Mutating a nanobody against the Pam3 baseplate plug gp18 domain

The target is a cyanophage baseplate Pam3 plug gp18 domain-containing protein from Acetobacteraceae, possibly just one domain of it: MIQIPLIPTPSQTMNVVLNQQSYRLDLYQRSTGLYLNLWRNSAMIVSGALCQNKNPIIHASYLGIGGDLLFIDTLGNDDPRYDGLGSRFILVFIAAGEKQ

The starting binder is a 123-residue nanobody: QVQLQESGGGLVQAGDSLRLSCAASGRTSSNLIMGWFRQAPGKEREFVAASFQNPTVKDSVKGRFTISRNNAKNTVYLQMNSLKPEDTAVYYCVARDLDPVSGGNAFTRKPYWGQGTQVTVSS

Backbone model:
């Protein structure tokens, strides 16, 4: 399990290394929730996924990643919001075959 | 198995500062996350701050409230500056042990809650 560092802002973009491959991750807050894009090179492999507590983000969208991304509310059971990112709401990568 | 003890609440004037403390005792690990929620009369309990990896505070109190932690004492502090009447609430310490000791599913454990400490800000 790898924890992805986040900052508590309404919008952020970062490069992340997942399973030894580089991706670009966008997070952006809307009135309806926190949304995520994931890019591999120039290809958007996840587009506008609603981030939910304990709900896998990638699922079957891109099997080459070898795992999935998951938000965890560490202090409650709510879906993530930007002002709790990095401490209350953490983003983790769980490799395929890891128990969760 | 984790006991939380809050302190530092009270009655203050608008513009004053207060420092809340919460000490965790019992069976804790190095992966104990700690934070603060508050509940104003007639409102839902709302997140205030958390101290894990990067300390964060709710956006509406950013710049006024600061969270810090003494890991050796398993104690988290909430420094509240420039207090306003709308900060009046019961402040609850919350903690969750993320140690996977119980079968690698630490994220399914329920959080521990303190008894709360009253903060009242008069105008």
């Amino acid at each position: 399990m790898i924890q992805i560092p986040l900052i508590p802002t309404p919008s952020q973009t970062m490069n992340v290394v997942l399973n030894q491959q580089s991706y670009r991750l966008d997070l952006y807050q809307r009135s309806t929730g926190l949304y995520l894009n994931l890019w591999r090179n120039s290809a958007m492999i996840v587009s506008g996924a609603l981030c939910q507590n304990k709900n896998p983000i990638i699922h079957a969208s891109y099997l080459g990643i070898g795992g999935d991304l998951l938000f965890i509310d560490t202090l409650g059971n709510d879906d993530p919001r930007y002002d709790g990112l990095g401490s209350r709401f953490i983003l983790v990568f769980i490799a395929a075959g890891e128990k969760q | 198995q984790v006991q939380l003890q809050e302190s530092g609440g009270g009655l203050v004037q608008a513009g004053d500062s207060l420092r809340l403390s919460c000490a965790a005792s019992g069976r804790t690990s190095s992966n104990l996350i700690m934070g603060w929620f508050r509940q104003a009369p007639g409102k839902e309990r709302e997140f205030v701050a958390a101290s894990f990896q990067n300390p964060t505070v709710k956006d509406s109190v950013k710049g006024r409230f600061t969270i810090s932690r003494n890991n050796a004492k398993n104690t988290v502090y909430l420094q509240m500056n420039s207090l306003k009447p709308e900060d009046t609430a019961v402040y609850y310490c919350v903690a969750r042990d993320l140690d996977p000791v119980s079968g690698g599913n630490a994220f399914t454990r329920k959080p521990y809650w303190g008894q709360g400490t009253q903060v009242t800000v008069s105008s």

The site combines strands and loops. The target's strands contribute Q3, D73 and the hydrophobic L70, I72, I90, V92 and I94. Around them lie loop residues including M1, L6 to P8, K54, T74, L75, Y82 to R88 and E98 to Q100. Numbering is sequential along each chain, with no antibody scheme applied.

Every structure and outcome here comes from computation, and none has been measured. Each step mutates the parent, meaning the best design so far, and is compared with it. Mutated positions always belong to the nanobody.

1. F52->I trades an aromatic ring in CDR2 for a branched aliphatic chain. The starting design has no well-defined position on the target, so F52 has no contacts to cite. The mutation is predicted to impair binding and is dropped. The variant is equally hard to place, leaving no structural explanation.

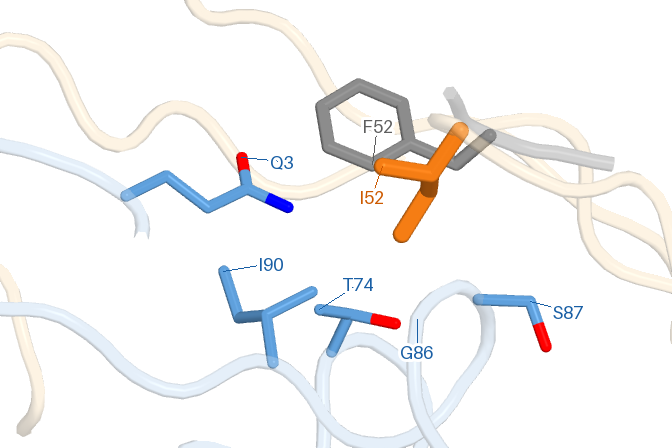
F52->I near target Q3, T74, G86, S87 and I90, with the old side chain gray, the new one orange and the target's residues blue. Only one of the repeated predictions is pictured each time, with dashes for its possible hydrogen bonds; the discussion ignores those that don't recur across predictions.

2. V57->H in CDR2 comes with R96->I in CDR3, neither old residue having known contacts. This variant is expected to be a weaker binder, and the parent stays. Its placement remains uncertain, and the two effects cannot be separated.

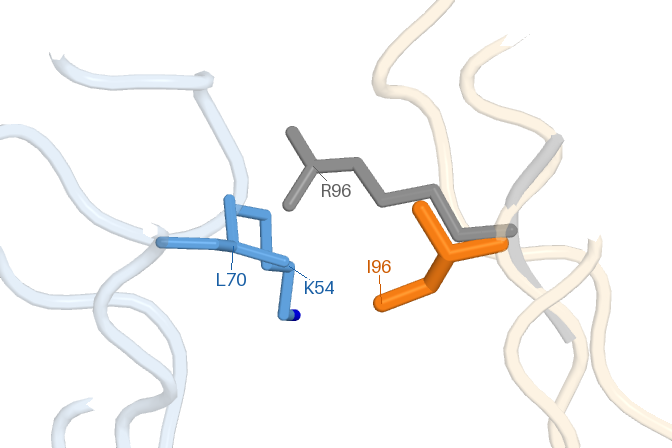
R96->I near target K54 and L70, with the old binder laid onto the new pose.

3. K58->N removes a positive charge from CDR2, again with no dependable contacts to start from. It underperforms in silico and is discarded. No clear complex emerges to say why.

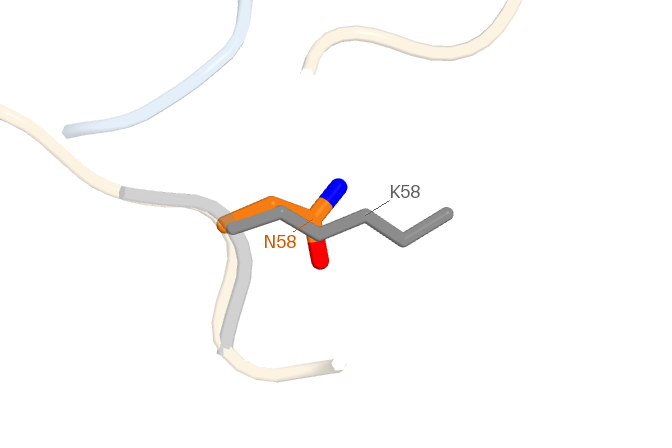
K58->N, with the old binder laid onto the new pose and no target residue close enough to draw.

4. A106->I enlarges a small CDR3 side chain in the still unplaced nanobody. This is predicted to boost binding greatly, and the variant becomes the parent. The complex is now well defined, with I106 resting against target M1 and I72. Isoleucine probably covers a hydrophobic patch that alanine's methyl group is too short to fill, anchoring the loop.

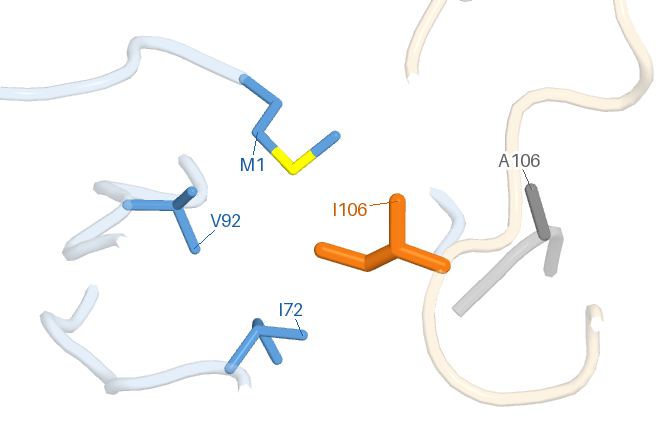
A106->I beside target M1, I72 and V92.

5. N54->K replaces a CDR2 asparagine that hydrogen bonds to the backbone of target L6. The change is computed to be strongly unfavorable, so N54 stays. The lysine lies against target I7 without that bond, and the nanobody's F107 loses its packing on target K54. A short, neutral amide seems better suited to this exposed backbone than a long, charged chain.

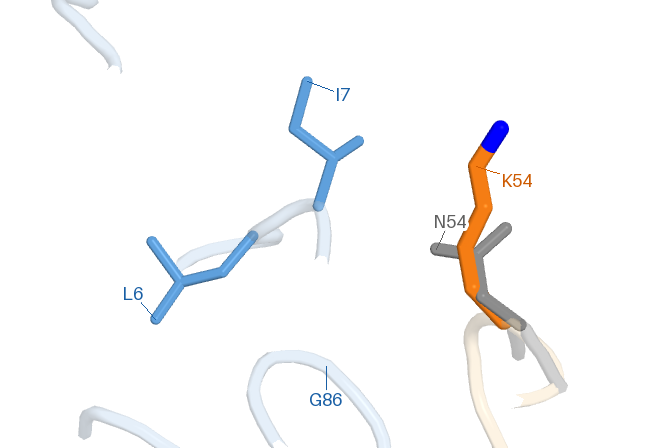
N54->K beside target L6, I7 and G86.

6. F52->L and I106->S alter two hydrophobic contacts: F52 sits on target S87 and I90, and I106 on M1 and I72. The double mutant is expected to be a far weaker binder and is set aside. It no longer settles in a clear position. A small, polar serine plausibly undoes the anchor from step 4, although losing the ring may also matter.

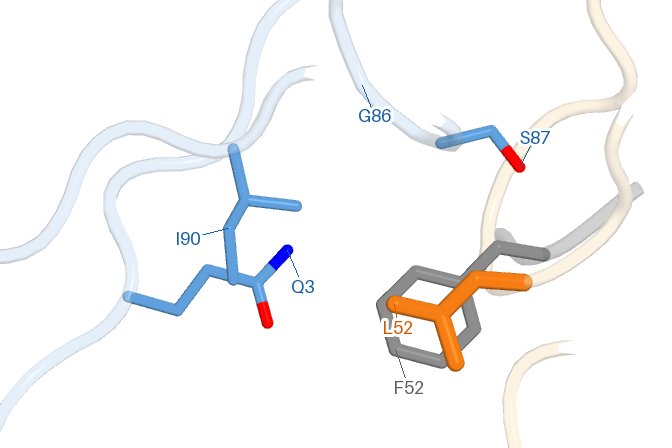
F52->L beside target Q3, G86, S87 and I90.

7. A50->M and T56->E both lengthen CDR2 side chains. A50 touches target R88, while T56 nestles against P8, G84 and S87 and hydrogen bonds to S87. Together they are predicted to impair binding severely, and neither is kept. The placement becomes uncertain. Crowding against the target loop is a reasonable guess, but either mutation could be responsible.

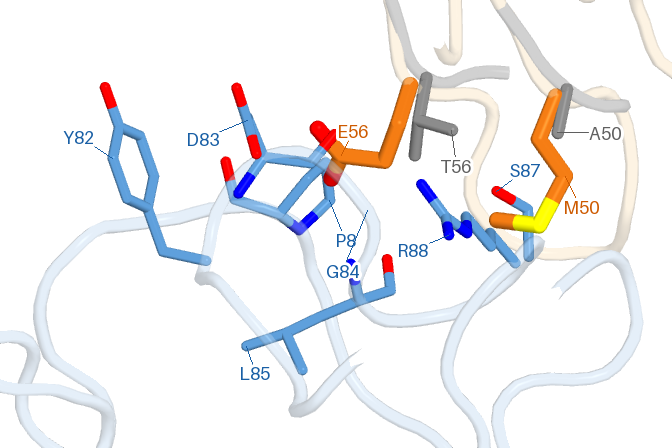
T56->E and A50->M near target P8, Y82 to L85, S87 and R88, with the variant laid onto the earlier design's pose.

8. N54->D puts a charge on the residue that bonds to target L6's backbone, and I106->L reshapes the one covering M1 and I72. The pair underperforms badly in silico, leaving the parent unchanged. No convincing complex forms. Aspartate lacks asparagine's side-chain hydrogen bond donor, which could matter next to backbone carbonyls, but this step cannot separate the mutations.

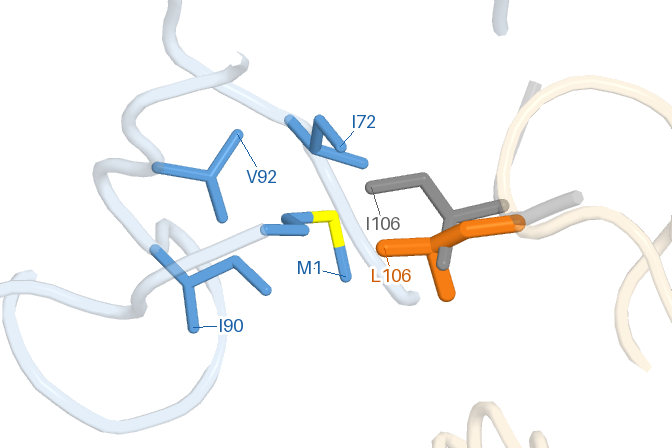
I106->L beside target M1, I72, I90 and V92.

9. I33->V trims one carbon from a CDR1 residue lying against target T74 and L75. The mutation is predicted to improve binding and is carried forward. Valine keeps both contacts, and the nanobody's A50 now also reaches target S87. The smaller side chain may let the surfaces sit a little closer.

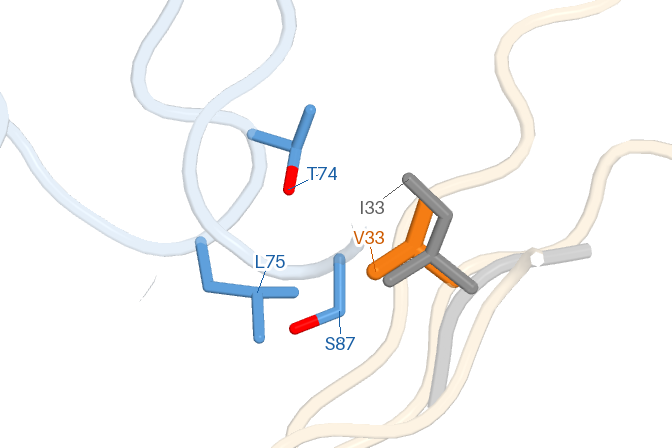
I33->V beside target T74, L75 and S87.

10. Q53->A removes the CDR2 amide that hydrogen bonds to target Q3. This is predicted to diminish binding sharply, so Q53 remains. Alanine only grazes Q3, G86 and S87. Target S87 loses its hydrogen bond with the nanobody's T56 and gains bonds to the backbone of F52 and N54. These apparently cannot replace the original network, including the pairing of two glutamines.

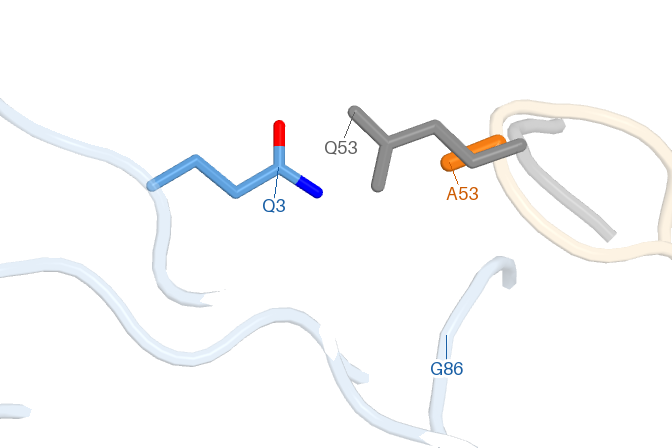
Q53->A beside target Q3 and G86.

11. Q53->A now comes with N54->T. In the current parent Q53 bonds to target Q3, while N54 only brushes L6, G86 and S87. The result is expected to be a much weaker binder and is dropped. Both new residues bond to target S87 through their backbones. The nanobody's T56 shifts its bonding from S87's side chain to the backbone of L85 and S87, and leaves P8. Since Q53->A alone carries a large predicted penalty, threonine need not be at fault, but it offers no rescue.

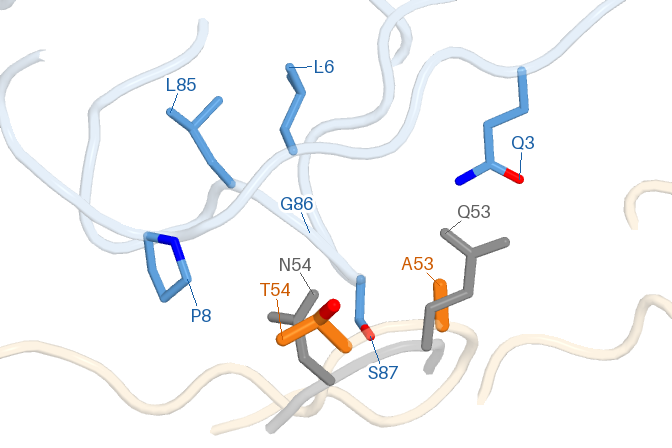
N54->T and Q53->A beside target Q3, L6, P8, L85, G86 and S87.

12. P100->L changes a CDR3 proline that has no consistent contact with the target. Predicted binding is essentially unchanged, and the parent is retained. Leucine skims target M1, Q3 and I90, and the backbone of the nanobody's G104 bonds to target Q100. Meanwhile A50 leaves target S87, and F107 loses its backbone bond to target K54. Small gains and losses may cancel.

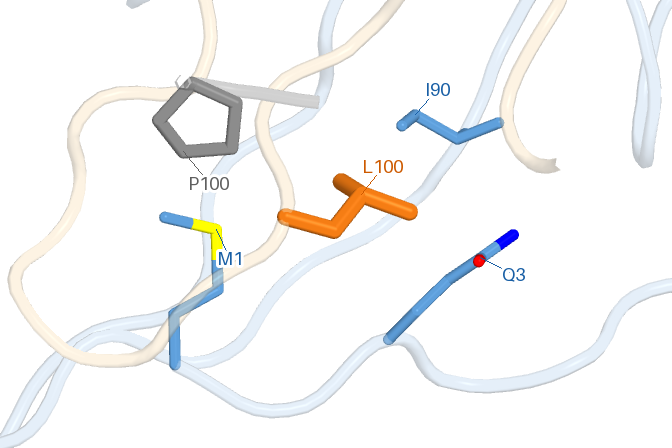
P100->L near target M1, Q3 and I90, with the old binder laid onto the new pose.

13. R96->H shortens a CDR3 residue that packs against target T74 and hydrogen bonds to the backbone of D73 and T74. It is computed to be unfavorable and is not kept. Histidine preserves both interactions with T74 but misses D73. Arginine's reach and positive charge may suit the backbone carbonyls here, though the missing bond need not be the whole cause.

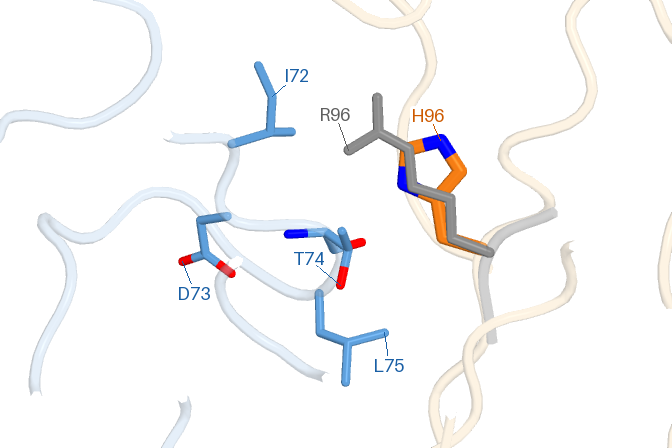
R96->H beside target I72, D73, T74 and L75.

14. I106->L, this time alone, moves the branch point of the side chain on target M1 and I72. The two designs perform about equally in silico, so isoleucine stays. Leucine covers the same pair, suggesting that hydrophobic bulk counts for more than exact shape. A50's contact with target S87 and R96's bond to target D73 both disappear, so neither looks essential. The result also casts suspicion on N54->D in step 8, although that parent still had I33.

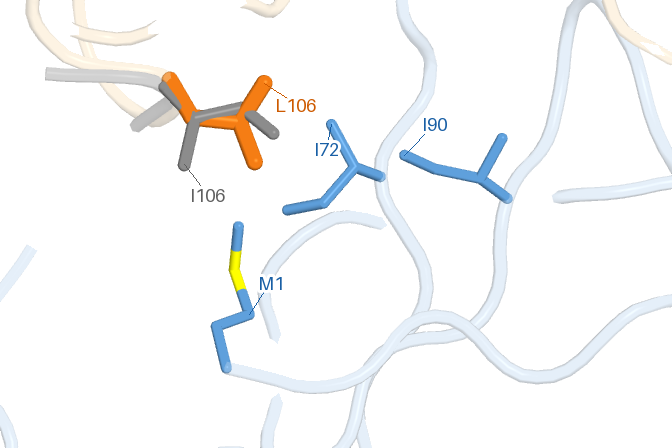
I106->L beside target M1, I72 and I90.

15. N105->F places an aromatic ring at a CDR3 position that makes no lasting target contact. The variant is predicted to be a weaker binder and is discarded. The ring finds no steady partner either. Nearby F107 loses its packing on target L70 and its backbone bond to target K54, and R96 loses its bond to target D73. The added bulk may disturb CDR3 while contributing nothing itself.

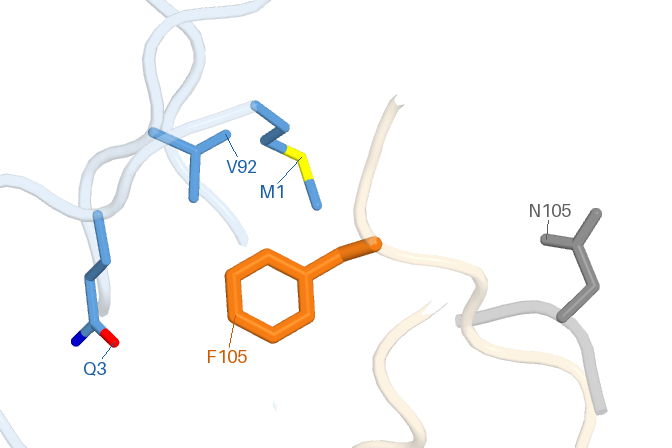
N105->F near target M1, Q3 and V92, with the old binder laid onto the new pose.

16. D59->E and R96->W change two charged residues. D59 in CDR2 packs and hydrogen bonds with target Y82 and D83, while R96 bonds to the backbone of D73 and T74. The combination is computed to be highly unfavorable, and both originals stay. The nanobody loses its defined placement. Glutamate may overshoot Y82, or tryptophan may be too bulky beside T74, but neither is tested alone.

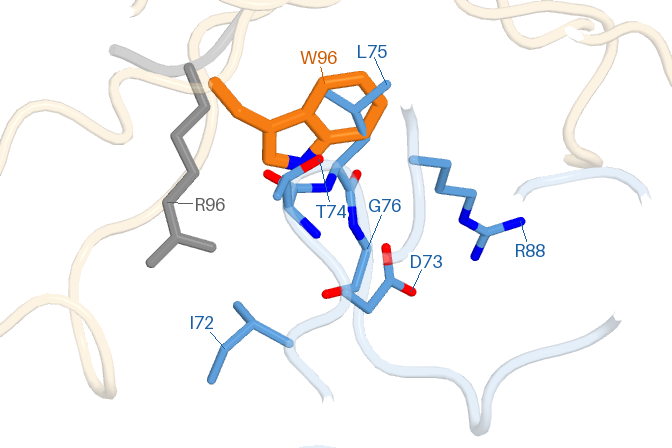
R96->W near target I72 to G76 and R88, with the variant laid onto the earlier design's pose.

17. G35->P replaces a glycine at the end of CDR1 that makes only glancing contact with target L75. It underperforms in silico, so glycine is retained. Proline touches target T74, and the nanobody sits in a different orientation. Its rigid ring and missing backbone NH may distort this part of the fold.

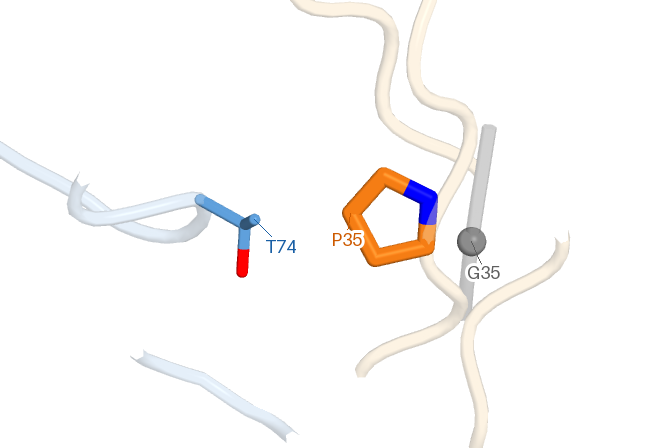
G35->P near target T74, with the old binder laid onto the new pose.

18. P55->D in CDR2 is paired with G103->V in CDR3. P55 just brushes target P8, and G103 has no regular contact. The pair is predicted to boost binding, and both mutations enter the parent. V103 packs against target I94 and E98, extending the interface. D55 has no stable partner, but its neighbors gain contacts: Q53 forms a backbone-to-backbone bond with target G86, and T56 packs on target D83 and bonds to its backbone. F107 gives up its backbone bond to target K54. Either the new packing or a CDR2 freed of its proline could explain the gain.

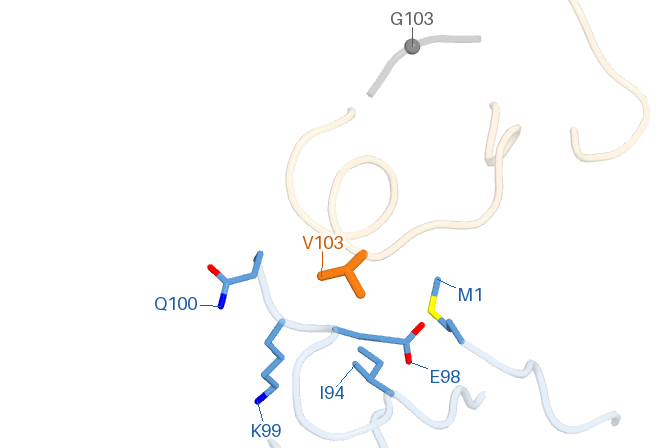
G103->V near target M1, I94, E98, K99 and Q100, with the old binder laid onto the new pose.

19. G104->S adds a small polar side chain to a CDR3 residue with no persistent target contact. It is computed to be neutral, and the parent stands. Serine does not engage the target either, which probably explains the indifference.

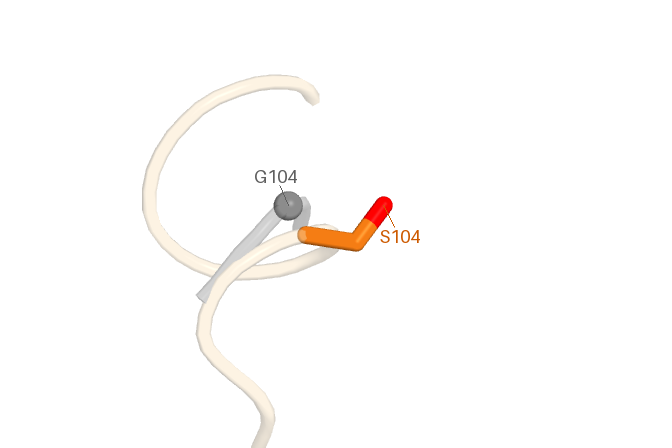
G104->S, with no target residue close enough to draw.

The best design is the one from step 18, carrying I33->V, P55->D, G103->V and A106->I. It has a confidently modelled interface and is expected to be a far stronger binder than the start.

Its sequence is: QVQLQESGGGLVQAGDSLRLSCAASGRTSSNLVMGWFRQAPGKEREFVAASFQNDTVKDSVKGRFTISRNNAKNTVYLQMNSLKPEDTAVYYCVARDLDPVSVGNIFTRKPYWGQGTQVTVSS

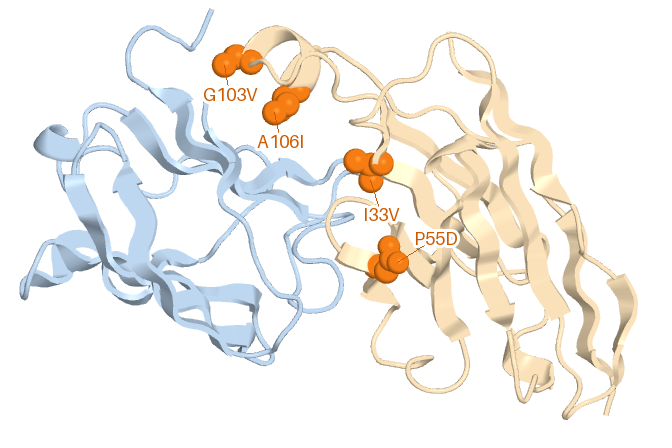
The whole final complex, with the target pale blue, the binder pale orange and side chains that differ from the start shown as orange spheres.

The predictions favor, above all, a sizable aliphatic side chain at nanobody position 106, covering target M1 and I72. Isoleucine and leucine both serve. F107 extends this packing to target L70 and K54, and V103 reaches I94 and E98, though its benefit is seen only alongside D55.

In CDR2, the modelled interface favors mostly compact polar side chains. Q53 bonds to target Q3, N54 to the backbone of L6 and L85, T56 to S87 and the D83 backbone, and D59 to Y82. Beside them, F52 covers target S87 and I90, and the small A50 fits against S87 and R88. At target T74 and L75, the predictions prefer valine to isoleucine at position 33, and arginine to histidine at 96. The nanobody's V94 and framework F37 also rest on L75, while F37 and F47 meet target R88, though these three are never varied.

The predictions argue against alanine at 53, lysine at 54, proline at 35 and phenylalanine at 105. Aspartate at 54, serine at 106 and larger residues at 50, 56, 59 or 96 are suspect too, but only on evidence from paired mutations. Leucine at 100 and serine at 104 are tolerated with no predicted gain.